Reading a minibinder interface on a Pedobacter lipocalin-like protein

The starting design is a helical minibinder of 94 residues, and modelling cannot say with confidence how it sits on its target, a lipocalin-like domain-containing protein from Pedobacter. Every structure and every change in binding described here is computed, and none is measured.

Target sequence: MKNKFLAVLLVIAAAFTACKKDKVQEPEENVLPAGKYRLIEMQQTDAAGKDSVTVKYPVSSLSLTFDQEKQTANVTGKPELLQMTGSYNVKADGSLTDAKVSTSRSVPGENDMNVAGHLTAGEKFEVKGGTIIIHAKNKGYLVFSMQK

Starting design: SEAEPIFQLGVDAARKQLAELQRVYRKAQRLDTDAIVEELDRKRVSLANMFDANTFAHPGLAASSPEFQQLLREHAALLKKIAEYREAYARRRQ

Folding the sequences together gives this model.
């Protein structure tokens, strides 16, 4: 198998990072956003999808980062009072799978459980300027802004 | 076992938010203003998401908790009352 390595070029000695061409794989990993992003907004929709409510987070320590080597997305911190962590495997098309979300045993703030619910339902992300949006299946979305 | 304390936090939060939604509903019936109705709509959407989040995260515990099931029944009853109020509110503003 293999084959096709046609001729390459691959060569190309230039980027010799790893072994080169084996295969199987697979061309190259998806490039994920760099940096650390802080939750700034949650949009919630009702079950019928007709009404929505936006919660803004001018101050929040919930942060999102991506791990390029592991191809994961990771969230940790507090939107309001409740410490939480989340992780996903990231697919090349921006899909998020294998969601794992945990919270501490503290008394939650008014919207903390809904943030955890949105994280648990996270199914894909998109990059929009300096923001990352995690879309939560049938619930709305979370907006994270780059943090310096 | 480890999930039970976390599930109970969600139940306690839902109970608190349900009581708050009920208070806002009574306030809306009394004041009948756009501002209070907007607050009612916000609290209604937020609480529905909270019940859904707790059920989705802990489906076995949710199905077998008499306390949580009672809260779900109370929530459904309150939603019916809110829907009737919202319909009447909309008609008064035609």
């Amino acid at each position: 198998m293999k084959n096709k390595f046609l001729a390459v070029l691959l060569v190309i000695a230039a980027a010799f990072t790893a072994c080169k061409k084996d295969k199987v794989q697979e061309p190259e990993e998806n490039v994920l956003p760099a940096g650390k992003y802080r939750l700034i907004e949650m949009q919630q929709t009702d079950a019928a999808g007709k009404d929505s409510v936006t919660v803004k987070y001018p101050v929040s320590s919930l942060s999102l980062t991506f791990d390029q080597e592991k191809q994961t997305a990771n969230v940790t911190g507090k939107p309001e009072l409740l410490q939480m962590t989340g992780s996903y495997n990231v697919k090349a098309d921006g899909s998020l799978t294998d969601a794992k979300v945990s919270t501490s045993r503290s008394v939650p703030g008014e919207n903390d459980m809904n943030v955890a619910g949105h994280l648990t339902a996270g199914e894909k992300f998109e990059v929009k300027g300096g923001t990352i949006i995690i879309h939560a299946k049938n619930k709305g979305y979370l907006v994270f802004s780059m943090q310096k | 076992s480890e999930a039970e304390p976390i599930f109970q936090l969600g139940v306690d939060a839902a109970r608190k938010q349900l009581a708050e939604l009920q208070r806002v509903y009574r306030k809306a019936q009394r004041l009948d203003t756009d501002a209070i109705v907007e607050e009612l709509d916000r609290k209604r959407v937020s609480l529905a998401n909270m019940f859904d989040a707790n059920t989705f995260a802990h489906p076995g515990l949710a199905a077998s908790s008499p306390e949580f099931q009672q809260l779900l029944r109370e929530h459904a009853a309150l939603l019916k009352k809110i829907a009737e109020y919202r319909e009447a509110y909309a008609r008064r503003r035609q």

Each trial mutates the best binder so far, called the incumbent, and is judged against it.

1. The interaction made by the R44M variant is predicted to lose strength against the starting design. The mutation trades a positive charge on the binder's second helix for a flexible hydrophobic side chain. Neither version can be placed reliably on the target, so no contact explains the loss. The binder keeps R44.

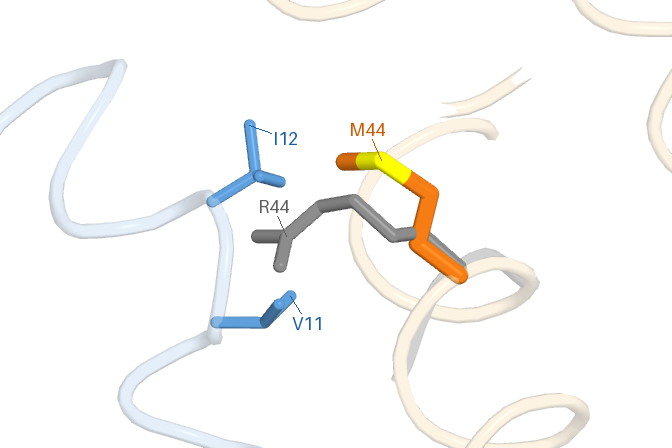
R44M near target V11 and I12, with the old binder laid onto the new pose; in close-ups the old side chain is gray, the new one orange and target residues blue. The close-ups each come from a single predicted structure, whose polar contacts are dashed; a bond that most other predictions lack is treated as absent in the text.

2. N49D in the binder weakens predicted binding to the target. Aspartate has nearly the shape of asparagine, but brings a negative charge to helix 2 and lacks the amide's hydrogen-bond donor. With the binding mode unsettled, we cannot tell which difference matters. The mutation is dropped.

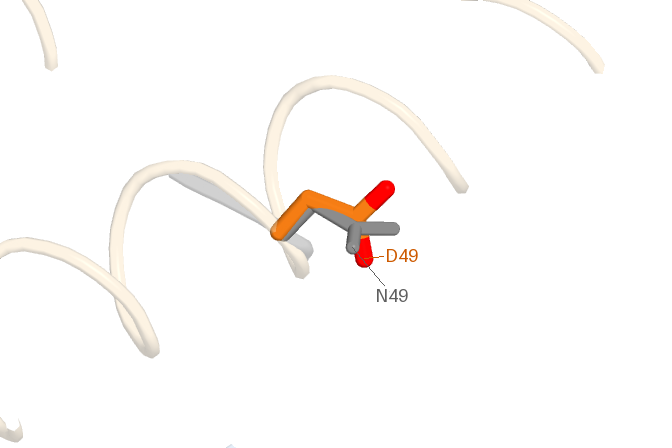
N49D, with the old binder laid onto the new pose and no target residue near enough to draw.

3. Next is N49M, and predicted affinity for the target worsens. The same position now carries a longer, nonpolar side chain, and the complex remains uncertain. Since both an acid and a hydrophobic residue do worse, the neutral amide may be useful here. The starting design remains the incumbent.

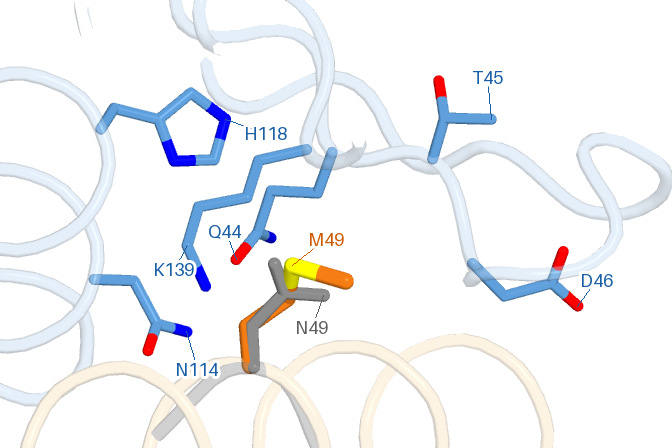
N49M among target Q44, T45, D46, N114, H118 and K139.

4. Modelled binding with P5L and D52E worsens. Leucine replaces a proline early in helix 1, while glutamate lengthens an acidic side chain on helix 2. There is no dependable interface to inspect, and the two effects cannot be separated. Neither mutation is kept.

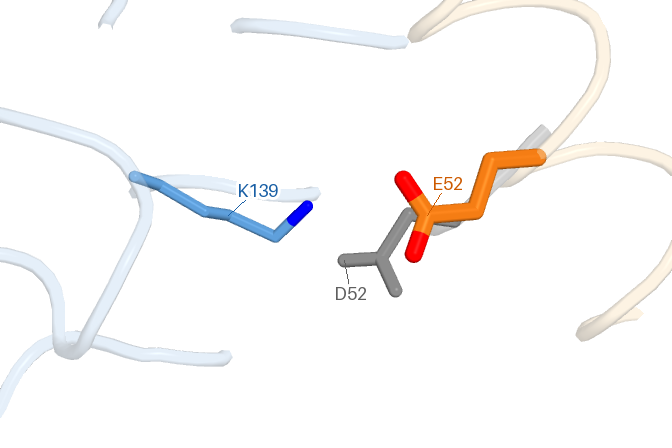
D52E beside target K139.

5. Once V45N is made, the computed interaction with the target is undermined. A branched hydrophobic residue on helix 2 becomes a polar amide. That could remove useful nonpolar surface, but the binder's placement is too uncertain to show it. The incumbent is unchanged.

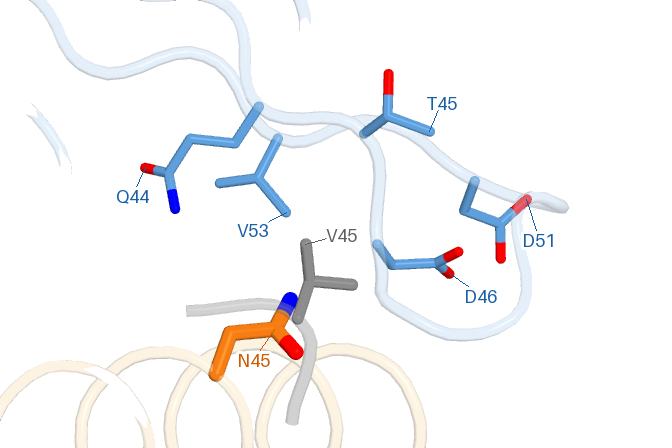
V45N with target Q44, T45, D46, D51 and V53.

6. With P5E applied, binding to the target is predicted to be enhanced. The binder now takes a definite position, in which its new glutamate on helix 1 forms a salt bridge with R105 in a target loop. Charge pairing plausibly anchors the helix, and replacing the rigid proline may also help. This variant becomes the incumbent.

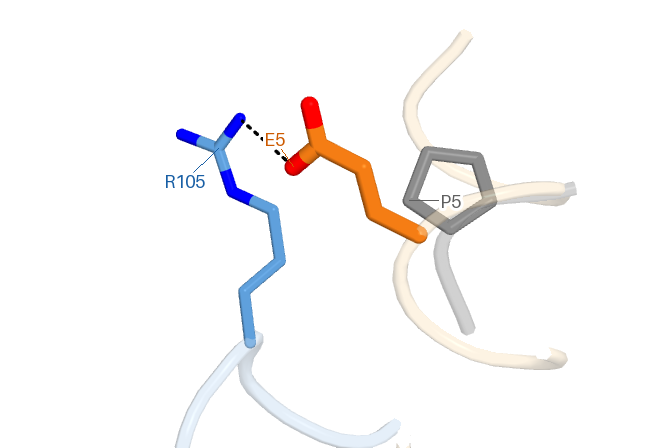
P5E beside target R105.

7. The interaction made by the L9A variant loses a great deal of predicted strength against the incumbent. Binder L9, one turn along from E5, rests against target loop residues R105, S106 and V107. With alanine there, the binder no longer has a reliable placement, which suggests that the loop needs leucine's bulk as well as the nearby salt bridge. L9 stays.

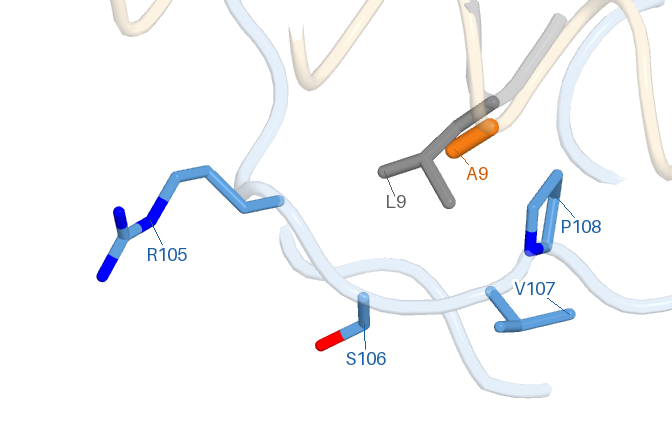
L9A with target R105, S106, V107 and P108.

8. D41K in the binder greatly strengthens predicted binding. The old aspartate on helix 2 sits close to target D51, putting two negative charges together. Lysine lies against that same residue, although no salt bridge is modelled. Relief of repulsion is the likely benefit, perhaps aided by general charge attraction. The incumbent now carries P5E and D41K.

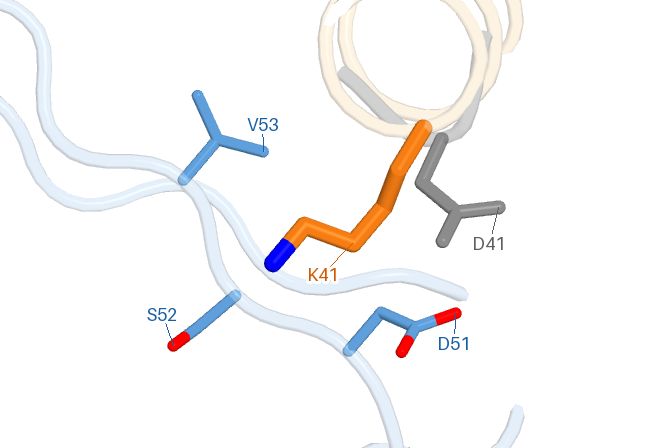
D41K with target D51, S52 and V53.

9. E2M and R42N come together, and predicted affinity is roughly maintained. On helix 1, methionine still contacts target R105 but gives up the glutamate's salt bridge. On helix 2, asparagine meets target V53 as arginine does. Binder K41 also gains a hydrogen bond to the backbone of target S52, and binder V45 reaches target D51. These gains may offset the lost charge pair, but the incumbent stands.

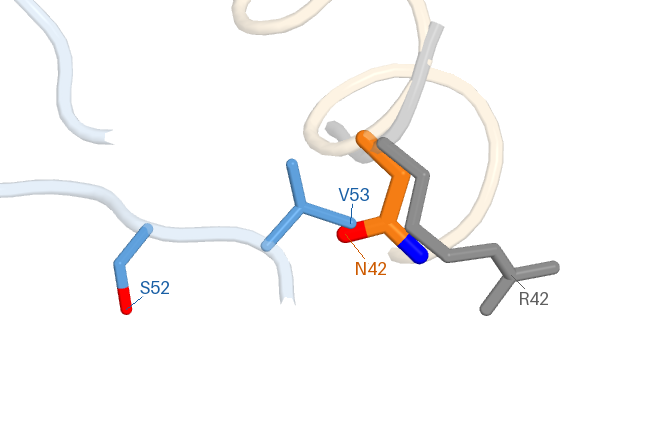
R42N with target S52 and V53.

10. Computed binding with K43N and R44N worsens sharply. Both helix 2 residues make salt bridges in the incumbent, K43 with target E110 and R44 with target D46 and D51. Shorter, neutral asparagines cannot supply those pairings, and the binding mode becomes uncertain. Positive charge appears important opposite these acidic loops, though the paired change cannot apportion the loss. Both mutations are discarded.

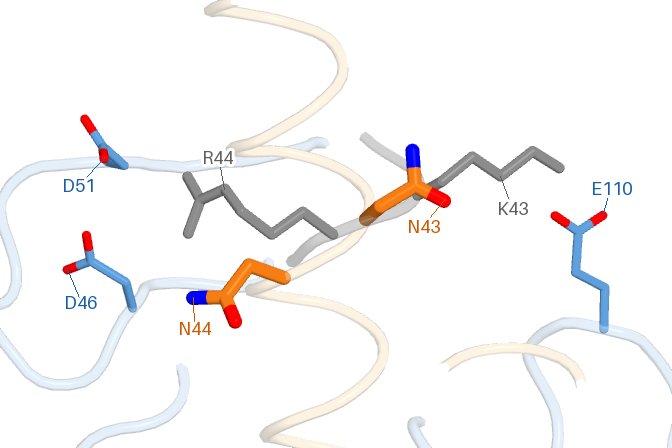
K43N and R44N with target D46, D51 and E110.

11. Once Q17I is made, the predicted interaction is severely undermined. The glutamine on helix 1 donates a hydrogen bond to the backbone of target E110, whereas isoleucine can only lean against that residue. Elsewhere, binder D52 loses its salt bridge with target K139, while binder K41, S46 and A53 gain contacts with target V53, N111 and M113, respectively. The cost may lie in this wider rearrangement as much as at the mutated site. Q17 is retained.

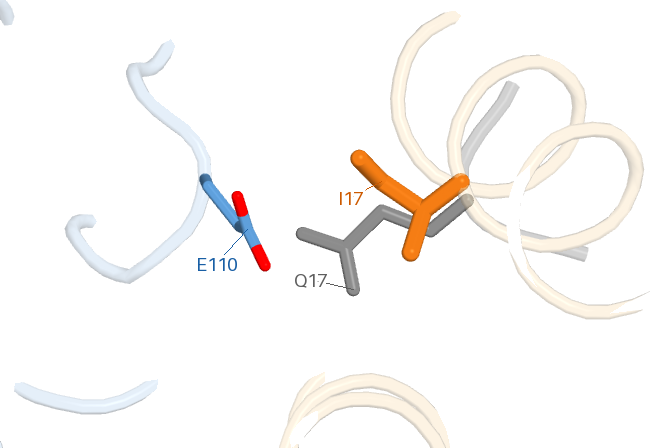
Q17I beside target E110.

12. With G10M and K41N applied, binding is expected to be reduced. On helix 1, glycine only grazes target M113, while methionine reaches target L82, P108 and M113. On helix 2, asparagine keeps the contact with target D51 but lacks lysine's charge, and binder V45 picks up target D46. The lost charge may outweigh the added packing, or methionine may crowd the interface. Neither mutation is tested alone, and neither is carried forward.

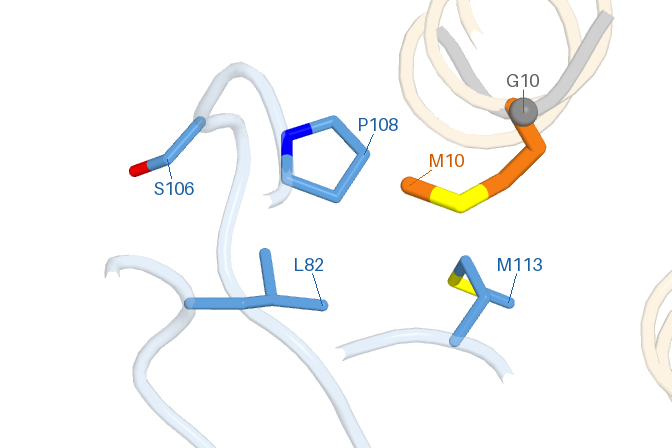
G10M among target L82, S106, P108 and M113.

13. The interaction made by the V45A variant is predicted to be far weaker than the incumbent's. This helix 2 valine nestles against target strand residues Q44, T45 and V53, and trimming it leaves the binder without a settled position. Together with V45N, the result suggests that the site wants both the volume and the nonpolar character of valine. V45 stays.

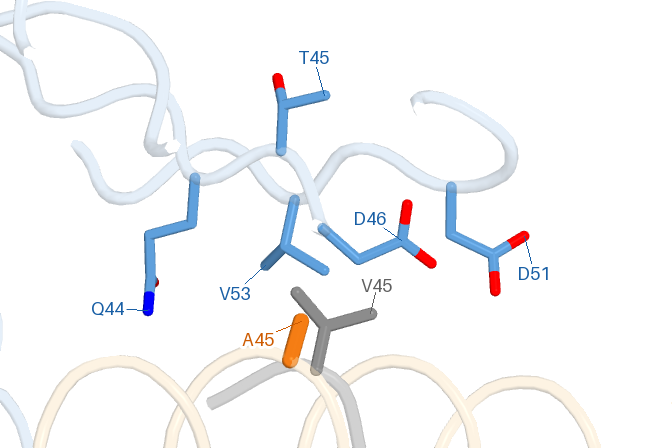
V45A with target Q44, T45, D46, D51 and V53.

14. Modelled binding with A14I and F56T improves. On helix 1, alanine has no consistent partner, whereas isoleucine reaches M113 on a target helix. On helix 2, phenylalanine lies against target T120, which the smaller threonine only brushes. Binder I6 gains contact with target S104, and binder N49 now meets target N114 and hydrogen-bonds to target K139. Hydrophobic contact with M113 is an appealing explanation, but neither mutation can take the credit alone. Binder Q17 loses its hydrogen bond to target E110, so losing that bond probably does not fully explain Q17I. Both mutations join the incumbent.

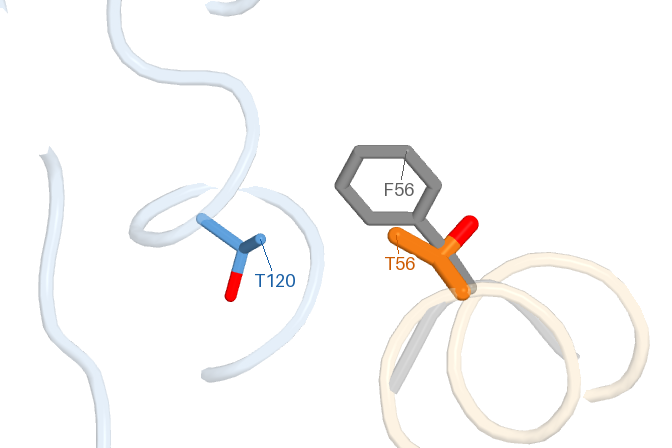
F56T beside target T120.

15. N49L in the binder leaves predicted binding about as it is. Asparagine hydrogen-bonds to the backbone of target T45 and to target K139, and touches target N114. Leucine instead lies against target Q44 and K139, while binder V45 loses contact with target T45. Nonpolar packing seems able to stand in for the polar bonds, so the amide is not essential. N49M may differ because of its shape or because it was made in the starting design. The incumbent keeps N49.

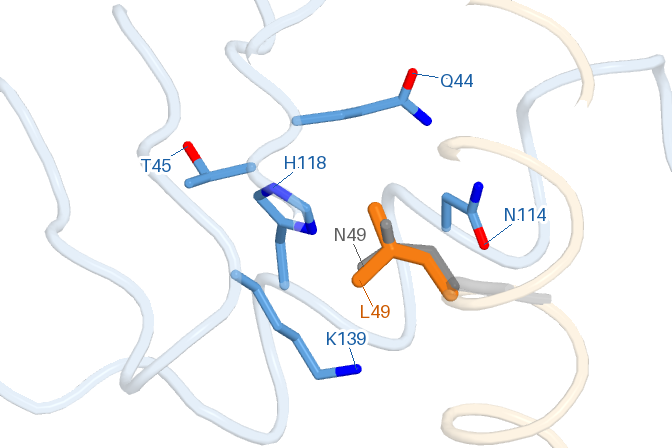
N49L among target Q44, T45, N114, H118 and K139.

16. The mutation here is M50Y, and predicted affinity worsens greatly. The helix 2 methionine sits against target M113 and has a backbone hydrogen bond to target N114. Tyrosine keeps both, adds packing against target N111 and N114, and hydrogen-bonds to the backbone of target G109. Binder Q17 regains its bond to target E110 and binder A53 meets target M113, but binder I14 and N49 lose their contacts with target M113 and N114, respectively. The rigid ring may displace better-fitting neighbours, although the contacts alone do not explain so large a loss. M50 is retained.

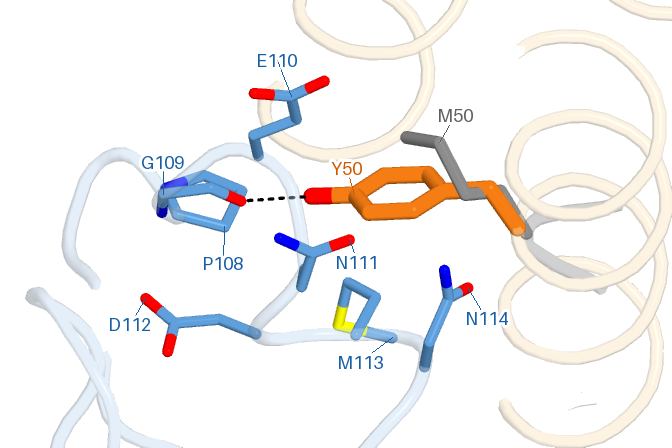
M50Y along target residues P108 to N114.

The best design of the series is the incumbent from trial 14, carrying P5E, A14I, D41K and F56T. It is predicted to bind far better than the starting design, with a confidently modelled interface.

Final design: SEAEEIFQLGVDAIRKQLAELQRVYRKAQRLDTDAIVEELKRKRVSLANMFDANTTAHPGLAASSPEFQQLLREHAALLKKIAEYREAYARRRQ

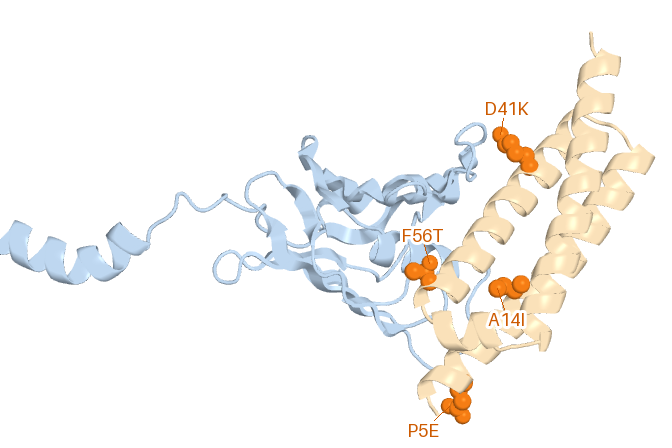
The whole final complex, with the target pale blue, the binder pale orange and the side chains that differ from the start as orange spheres.

What does this target want from a binder? The predictions favor matched charges around a closely fitted nonpolar centre. Along the target loop from S104 to P108, they favor an acid at binder position 5 to pair with target R105 and a substantial hydrophobic residue at position 9, with binder E2, I6 and A13 adding contact. Facing target D46, D51 and E110, they favor long basic side chains at binder positions 41, 43 and 44. Binder R86, on helix 4, also pairs with target D51, and binder D52 with target K139, though neither is tested alone.

In the centre, the predictions favor valine at binder position 45 against the target's strands and methionine at position 50 against target M113, with binder S46 hydrogen-bonding to target N114 nearby. Binder I14 and T56 are supported as a pair. Position 49 accepts asparagine or leucine in the final design, and positions 2 and 42 tolerate the joint change tried.

The predictions argue against an acid at binder position 41, neutralizing 43 and 44 together, shrinking 9 or 45, replacing Q17 with isoleucine, and putting tyrosine at 50. They also caution against judging a mutation by the contacts it adds, since several variants gain contacts and still lose predicted affinity.